# Mutating an antibody Fv against a HepT-like domain

The target was a HepT-like domain-containing protein from Moorellaceae: MKKKTGDDFYLDSVALNLHSFYTAIEKIFEMIADAVDQSKPLGENWHQALLQQMASEIKLIRPPVISKTTRDELDDYRGFRHVVRNVYAFHLSPAKIAPLVESLPELFRRLQVELEGFLEFLEADG

The starting binder was this antibody Fv: VH: QVQLQQSGTELVMPGASVKMSCKASGYTSVEIEFHWVKQRPGQGLEWIGSIESFDGEISHNEKFKGKATLTVDESSSTAYMQLSSLTSEDSAVYFCSRGIPPYRIPDYWGQGTSVTVSS VL: DIVLTQSPAILSVSPGERVSFSCRASQNIGNYLHWYQQRTNESPRLIIKYRKVLASGIPSRFSGSGSGTDFTLSINSVESEDIADYYCQQSSSSTATFGGGTKLELK

Folding the sequences together gives this model.
């Protein structure tokens, strides 16, 4: 991607990748809610409720899937995806995108470690 | 490799305070739980409390509330425990251990810090 | 508070024998029970997570079972390197309570 002449197209591409990242994580969380919790959030705010559910213990069923720190950081990506769905590229700015891009590698590594811990719990159930 | 390096042996007077450290290697990008565990000579393991490295959230064993103060410096991946109003009952080895939040399982352990409170 | 009671306090065995360690919780803790080994003058070492999942590098002669309030750690053929103190630990609550320990020694 050329930076100078393609800046608007570069920002759109980055925004779509950030959107795709969170959508993939959310699908994993939906699978856990369905298969393990047997209860998925309902209503207008179900995306945020699902994220909160993954950070919560369900007594005698499972520990939290992610830490509160990871939930809070993922919420920034969820909020960004909501803006992208409802506001087109005219309102996207580097200042809103850059923090998400900068934090993504560390967030992904942290999420991977936390999900691996959850898989160890699931192994004990089988 | 996971490594926890604890500060060295402490010889202290009754009534004093002591502050010990636990530095985690290679964890700058991953939040960890720092757990502190007391072991008196010839006795079992006693959980003191834990602190999360990023948000500083603390869990305490009620027995150690007021005795042990937990802090963390995220930038250096170093946890600290201060013991106050020391008595001979505080003479022990104090282990630091790490866990991955939110699971509360101490999975890797430091070498321990020996504290001796003189009589 | 959750109390973990380990029994017996001391197990004496000959090499090659099967041994079992008991841990009983004061309330239902689901599968949130973990086991640690501590050899003399060493730091504790996690050997089993979630009642039965072997930690990395732990020999298959170690196994765990139970749920709820009653849990068992077993070694199916004791080796000399297994001589140690063994502790259970719960993660069902915000505290990480340990049991009182069981000492494994050779006859």
């Amino acid at each position: 991607m050329k930076k100078k002449t393609g800046d608007d197209f570069y920002l759109d591409s980055v925004a779509l990748n950030l959107h795709s990242f969170y959508t993939a994580i959310e699908k994993i969380f939906e699978m856990i809610a369905d298969a393990v919790d047997q209860s998925k959030p309902l209503g207008e705010n179900w995306h945020q409720a699902l994220l909160q559910q993954m950070a919560s213990e369900i007594k005698l069923i499972r520990p939290p899937v992610i830490s509160k720190t990871t939930r809070d950081e993922l919420d920034d990506y969820r909020g960004f995806r909501h803006v992208v769905r409802n506001v087109y590229a005219f309102h996207l700015s580097p200042a809103k995108i850059a923090p998400l891009v900068e934090s993504l590698p560390e967030l992904f590594r942290r999420l991977q470690v936390e999900l691996e811990g959850f898989l160890e719990f699931l192994e004990a159930d089988g | 490799q996971v490594q926890l390096q604890q500060s060295g042996t402490e010889l202290v007077m009754p009534g004093a305070s002591v502050k010990m450290s636990c530095k985690a290697s290679g964890y700058t990008s991953v939040e960890i739980e720092f757990h502190w565990v007391k072991q008196r000579p010839g006795q079992g393991l006693e959980w003191i409390g834990s602190i999360e490295s990023f948000d500083g959230e603390i869990s305490h064993n009620e027995k150690f509330k007021g005795k042990a103060t937990l802090t963390v410096d995220e930038s250096s991946s170093t946890a600290y425990m201060q013991l106050s109003s020391l008595t001979s009952e505080d003479s022990a080895v104090y282990f630091c251990s790490r866990g991955i939040p939110p699971y509360r399982i101490p999975d890797y352990w430091g070498q321990g810090t020996s504290v001796t409170v003189s009589s | 508070d959750i109390v973990l009671t380990q029994s017996p306090a001391i197990l004496s065995v000959s090499p090659g024998e099967r041994v079992s360690f008991s841990c009983r919780a004061s309330q239902n803790i689901g599968n949130y029970l973990h086991w640690y080994q501590q050899r003399t003058n060493e730091s504790p070492r996690l050997i089993i997570k979630y009642r039965k999942v072997l930690a990395s590098g732990i020999p298959s002669r170690f196994s765990g079972s139970g749920s709820g309030t009653d849990f068992t750690l077993s070694i199916n053929s004791v080796e000399s390197e297994d001589i140690a103190d063994y502790y259970c630990q719960q993660s069902s609550s915000s505290t990480a309570t340990f049991g009182g320990g069981t000492k494994l020694e050779l006859k």

The site combined a target loop around Leu60 to Ser67, the helix beginning just after it, and the C-terminal helix from Glu106 to Asp125. Numbering here runs sequentially along each chain, without an antibody scheme. Nothing was measured at the bench: all structures and outcomes were computed. Each round tested one mutation against the incumbent, the best design up to that point.

## VL against the loop and the helix end

Round 1 tried VL Tyr32Asp in CDR-L1. The tyrosine hydrogen-bonded to the backbone of target Arg62 and lay against Pro63 and Phe121. The mutation made for a worse predicted binder and was dropped. The complex could no longer be modelled with confidence, so the aspartate's contacts were unknown. A short, charged side chain was probably a poor substitute for a ring on this nonpolar surface.

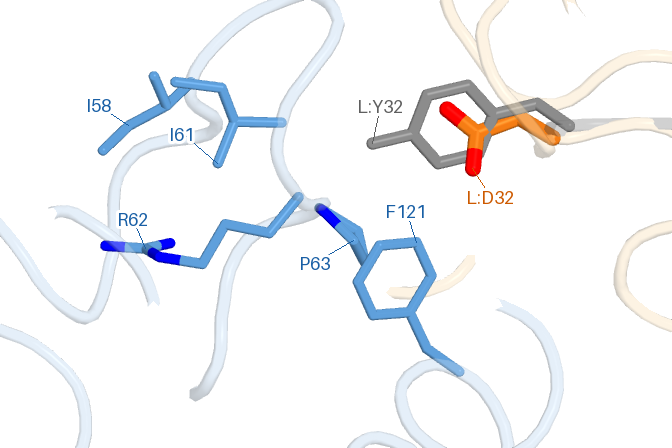
VL Tyr32Asp near target Arg62, Pro63 and Phe121, with the old side chain in gray, the new one in orange and target residues in blue. Each close-up shows one of several predicted models, with close polar atoms joined by dashes; some don't hold up in repeat predictions, and the text doesn't count them.

Round 2 tested VL Arg51Leu in CDR-L2, where the arginine made a hydrogen bond to the backbone of target Ala124. Taken on its own, the mutation appeared to disfavor binding in the model and was discarded. No reliable pose emerged. Leucine offered neither a side-chain hydrogen bond nor a positive charge, and either might have mattered near the target's acidic C-terminus.

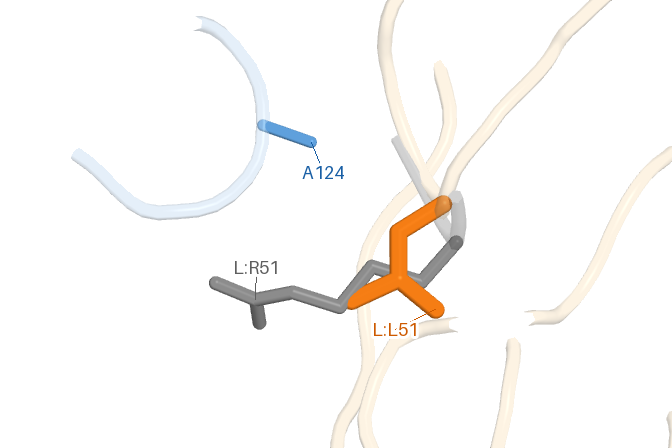
VL Arg51Leu beside target Ala124.

Round 3 put VL Arg51Lys at the same position, again replacing the arginine bonded to target Ala124. This likely made the binder neither tighter nor looser than the incumbent, and arginine stayed. Lysine held no persistent target contact, although the VH Ser29 backbone gained a hydrogen bond to target Arg110. Since lysine was tolerated and leucine was not, charge or polarity seemed more important here than that particular bond to Ala124.

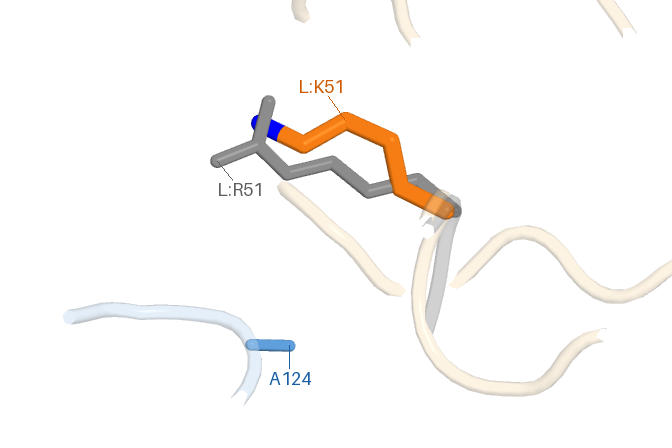
VL Arg51Lys beside target Ala124.

## Along the C-terminal helix

Round 4 was VH Ile100Leu in CDR-H3, where isoleucine rested against target Val113. With this mutation, the target was expected to be held about equally tightly, so it was not adopted. Leucine kept the Val113 contact, as suited a similar hydrophobic side chain. Elsewhere, VH Ser29 traded its hydrogen bond to target Arg109 for a backbone bond to Arg110, while VH Val30 and Pro101 lost touch with target Val113 and Ser67, respectively.

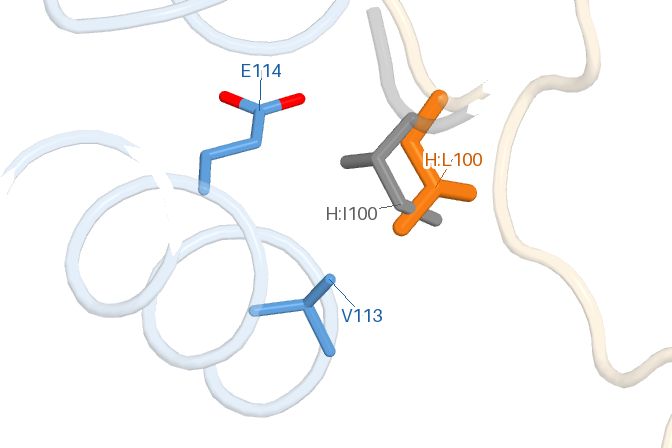
VH Ile100Leu with target Val113 and Glu114.

Round 5 tried VL Val53Asn in CDR-L2. The valine sat against target Glu123 and Ala124. The variant's affinity was estimated to be lower than the incumbent's, and valine was retained. The binding pose became uncertain, leaving the explanation tentative: a polar amide may have been less suited to covering the alanine methyl and the glutamate's carbon stem.

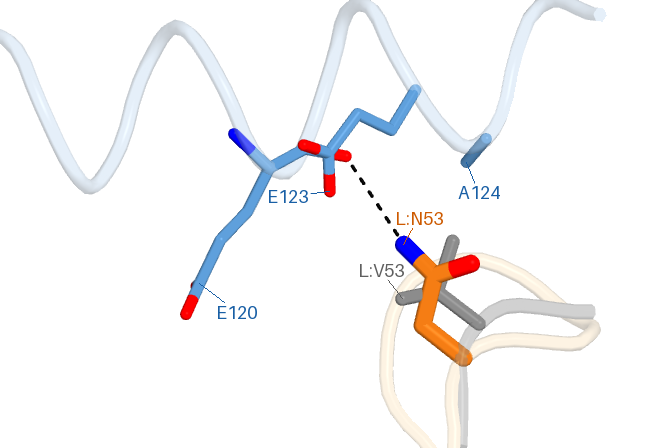
VL Val53Asn near target Glu120, Glu123 and Ala124.

Round 6 tested VH Ser29Asn in CDR-H1, where serine touched target Glu106 and hydrogen-bonded to Arg109. The mutation left the predicted binding essentially unchanged and was not kept. Asparagine still touched Glu106 and now hydrogen-bonded to it in place of Arg109. One polar partner had apparently been exchanged for another of similar value.

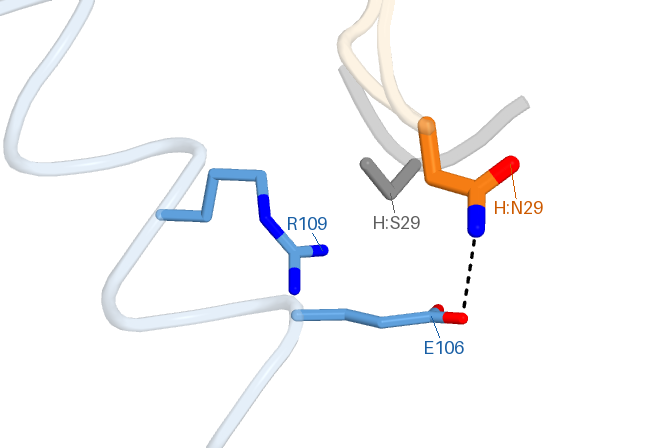
VH Ser29Asn with target Glu106 and Arg109.

## Between the loop and the helix

Round 7 was VH Tyr103Phe in CDR-H3. The tyrosine nestled among target Pro63, Glu114, Gly117 and Phe118, with hydrogen bonds to the backbones of Val65, Glu114 and Phe118. On its own, the mutation appeared to favor binding in the prediction, and this design became the incumbent. Phenylalanine preserved all the packing and none of the hydrogen bonds. Burying a hydroxyl means stripping away its water, and those bonds may not have repaid that cost.

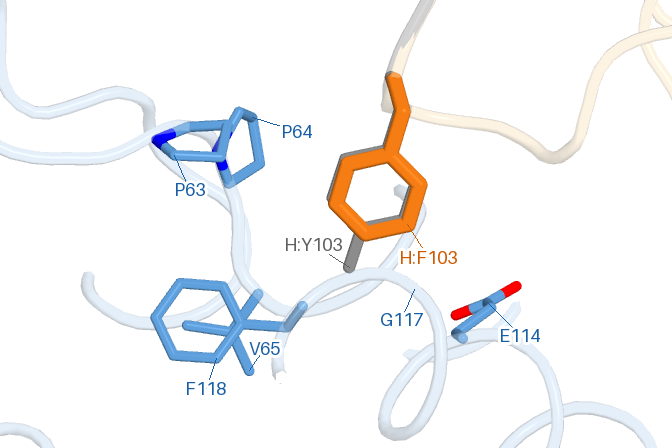
VH Tyr103Phe among target Pro63, Val65, Glu114, Gly117 and Phe118.

Round 8 tried VL Tyr50Gln in CDR-L2, whose ring covered target Glu120, Phe121 and Ala124. This likely made the binder far looser than the incumbent, and it was rejected. No dependable pose was found. The loss of a broad aromatic face across neighboring helical turns was a plausible cause, since flexible, polar glutamine could hardly reproduce it.

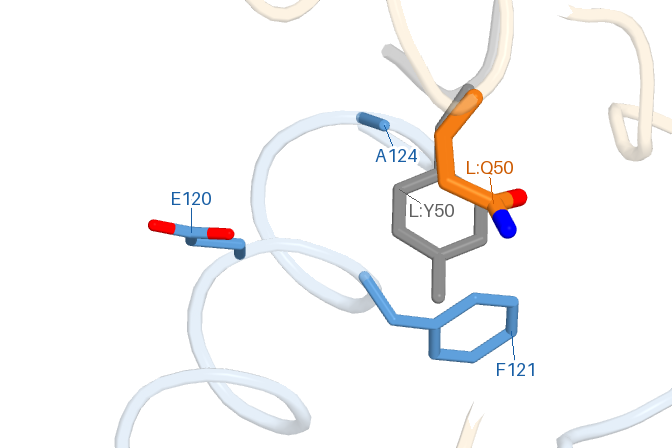
VL Tyr50Gln beside target Glu120, Phe121 and Ala124.

Round 9 tested VL Gly30Ala in CDR-L1, where glycine only grazed target Leu60. With the mutation in place, the target was expected to be held more tightly, and it was carried forward alongside VH Phe103. Alanine packed properly against Leu60. Its methyl probably filled a small hydrophobic gap, and it may also have restrained the CDR backbone.

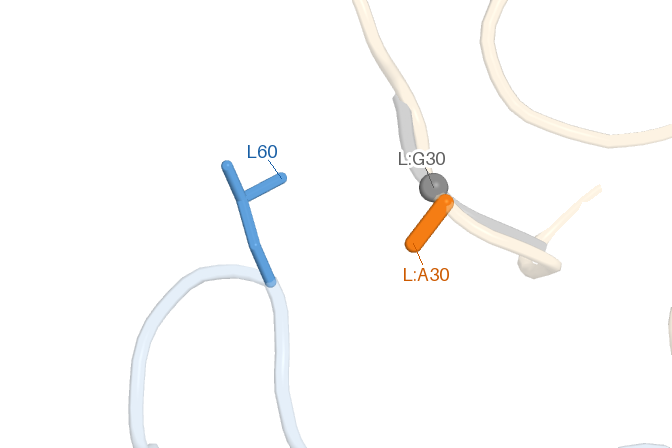
VL Gly30Ala beside target Leu60.

Round 10 was VL Tyr32Phe. In the incumbent, this tyrosine lay against target Arg62, Pro63 and Phe121 and hydrogen-bonded to the Arg62 backbone. The variant's affinity was estimated to be higher, and it took over as incumbent. Phenylalanine gave up the hydrogen bond, kept the packing and also reached target Leu60, while VL Lys52 lost a bond to the backbone of target Gly126. Read alongside the aspartate result, this suggested that the ring was the useful part of the tyrosine.

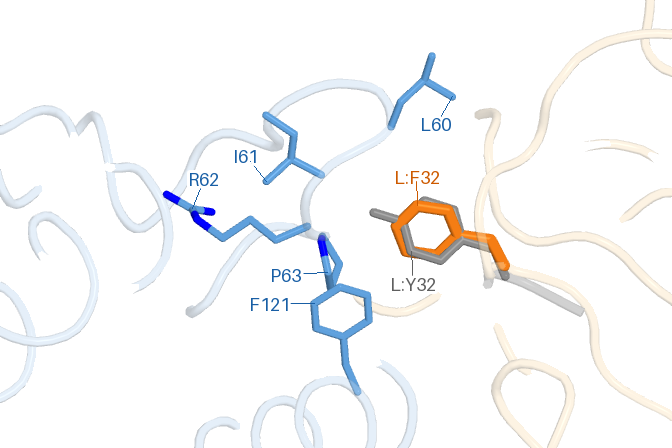
VL Tyr32Phe with target Leu60, Arg62, Pro63 and Phe121.

Round 11 tried the reversion VH Phe103Tyr, replacing the ring that lay among target Pro63, Glu114, Gly117 and Phe118. It made for a worse predicted binder, so phenylalanine stayed. Tyrosine retained that packing and restored its hydrogen bonds to the target backbone at Val65, Glu114 and Phe118. The comparison had now gone the same way in two backgrounds, supporting the idea that this pocket preferred a nonpolar ring despite the bonds on offer.

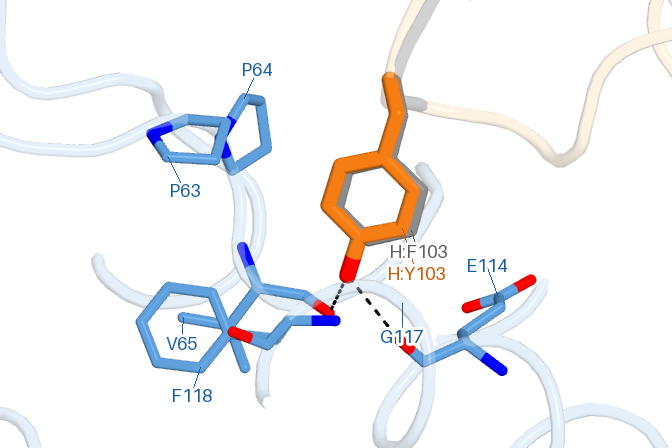
VH Phe103Tyr among target Pro63, Val65, Glu114, Gly117 and Phe118.

## Around Ser67 and the rim of the site

Round 12 tested VH Pro101Ala in CDR-H3, where proline leaned on target Ser67. Taken alone, the mutation appeared to favor binding in the model, and it joined the incumbent. Alanine itself only brushed Ser67 and Glu114, so its own contacts did not explain the gain. However, VH Glu31 picked up packing against target Ser67 and Thr69, and VH Glu52 formed a salt bridge with target Lys68, while VL Asn28 lost contact with target Leu60. Removing the proline may have let the neighboring VH loops settle closer.

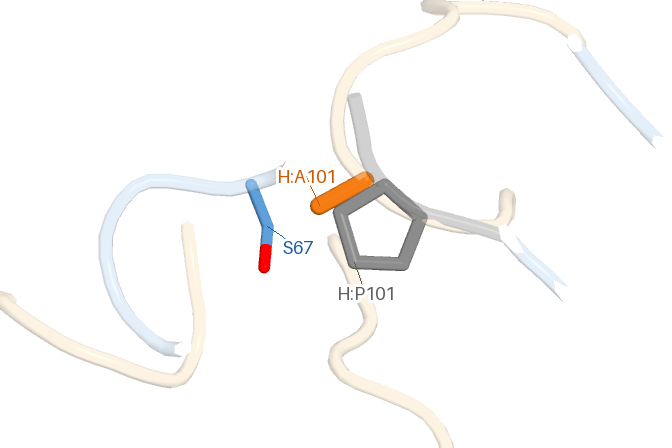
VH Pro101Ala beside target Ser67.

Round 13 was VL Ser92Ala in CDR-L3, at a serine that scarcely reached target Glu57. This likely made the binder neither tighter nor looser than the incumbent, and it was left out. Alanine's contact was just as marginal, though VH Ser29 gained some packing against target Arg110. The position was probably too peripheral for the hydroxyl to matter.

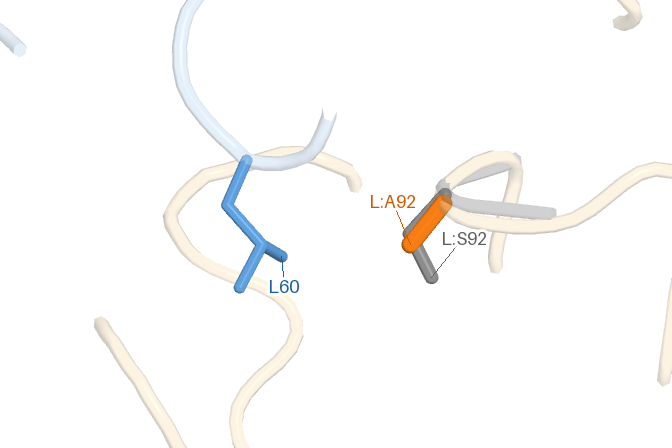
VL Ser92Ala near target Leu60.

Round 14 tried VH Phe54Glu in CDR-H2, where the ring rested on target Lys68 and Thr69. The target was expected to be held about as tightly as before, and phenylalanine remained. Glutamate still touched Lys68 and hydrogen-bonded to both the side chain and backbone of Thr69, while VH Pro102 lost contact with target Ser67. On this polar patch, the new bonds seemed roughly to offset the lost packing.

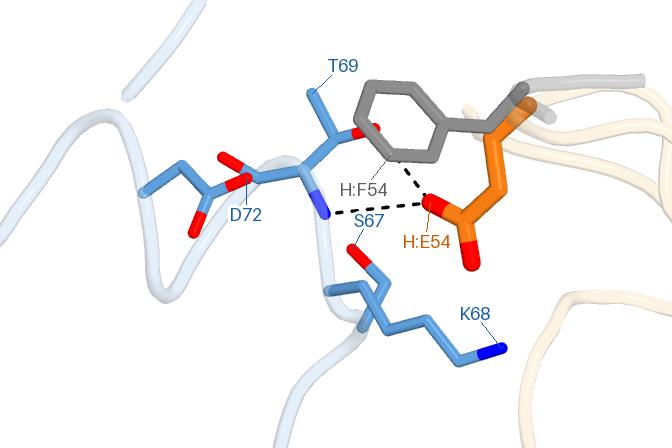
VH Phe54Glu with target Ser67, Lys68, Thr69 and Asp72.

Round 15 tested VH Ser29Asp. By then, the serine touched and hydrogen-bonded to target Arg109, and its backbone bonded to Arg110. The variant's affinity was estimated to be close to the incumbent's, so serine was kept. Aspartate formed a salt bridge with Arg109 and packed against it, but also pressed against the like-charged target Glu106. Attraction and repulsion may have cancelled.

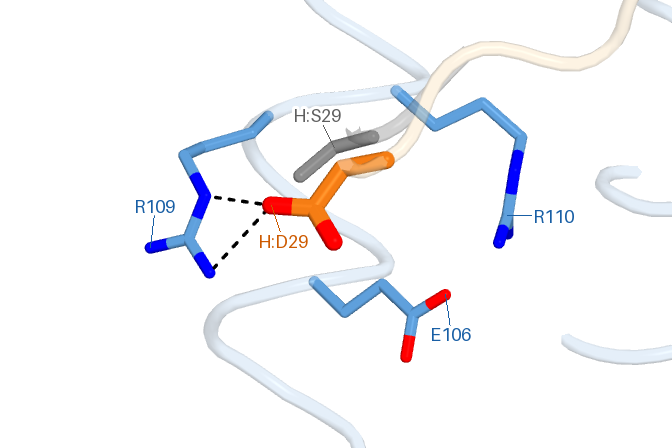
VH Ser29Asp with target Glu106, Arg109 and Arg110.

## The whole interface

The best design overall came from round 12: VH: QVQLQQSGTELVMPGASVKMSCKASGYTSVEIEFHWVKQRPGQGLEWIGSIESFDGEISHNEKFKGKATLTVDESSSTAYMQLSSLTSEDSAVYFCSRGIAPFRIPDYWGQGTSVTVSS VL: DIVLTQSPAILSVSPGERVSFSCRASQNIANFLHWYQQRTNESPRLIIKYRKVLASGIPSRFSGSGSGTDFTLSINSVESEDIADYYCQQSSSSTATFGGGTKLELK

It carried VH Pro101Ala and Tyr103Phe together with VL Gly30Ala and Tyr32Phe. Its interface was modelled with confidence, and it was predicted to bind far better than the starting Fv.

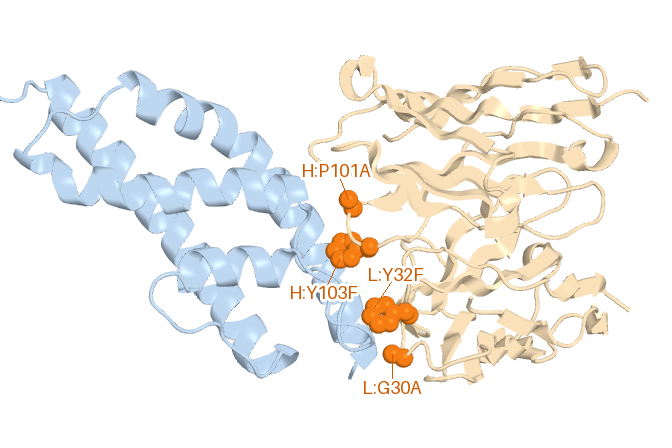
The final complex, with the target in pale blue, the binder in pale orange and the side chains that differ from the start as orange spheres.

For this target, the predictions favored an aromatic core. VH 103 and VL 32, which both met target Pro63, did better with phenylalanine than tyrosine, even at the price of hydrogen bonds. VL Tyr50, lying over target Glu120, Phe121 and Ala124, was the costliest residue to replace among those tried. Around that core, the predictions favored alanine at VL 30 against target Leu60, alanine over proline at VH 101, and valine at VL 53. Either isoleucine or leucine served at VH 100 against target Val113.

Charged residues bordered this core. VL 51 suited arginine or lysine near the acidic helix end. The final model also paired VL Lys49 with target Glu120, VH Arg104 with target Glu57, and VH Glu52, Asp55 and Glu57 with target Lys68, although none of those binder residues was mutated. VH 29, VH 54 and VL 92 tolerated the substitutions tried without predicted benefit.

The changes to avoid, on these predictions, were swapping the rings at VL 32 or 50 for nonaromatic polar side chains, putting an amide at VL 53, placing leucine at VL 51, and adding a hydroxyl to a well-packed phenylalanine just to gain hydrogen bonds.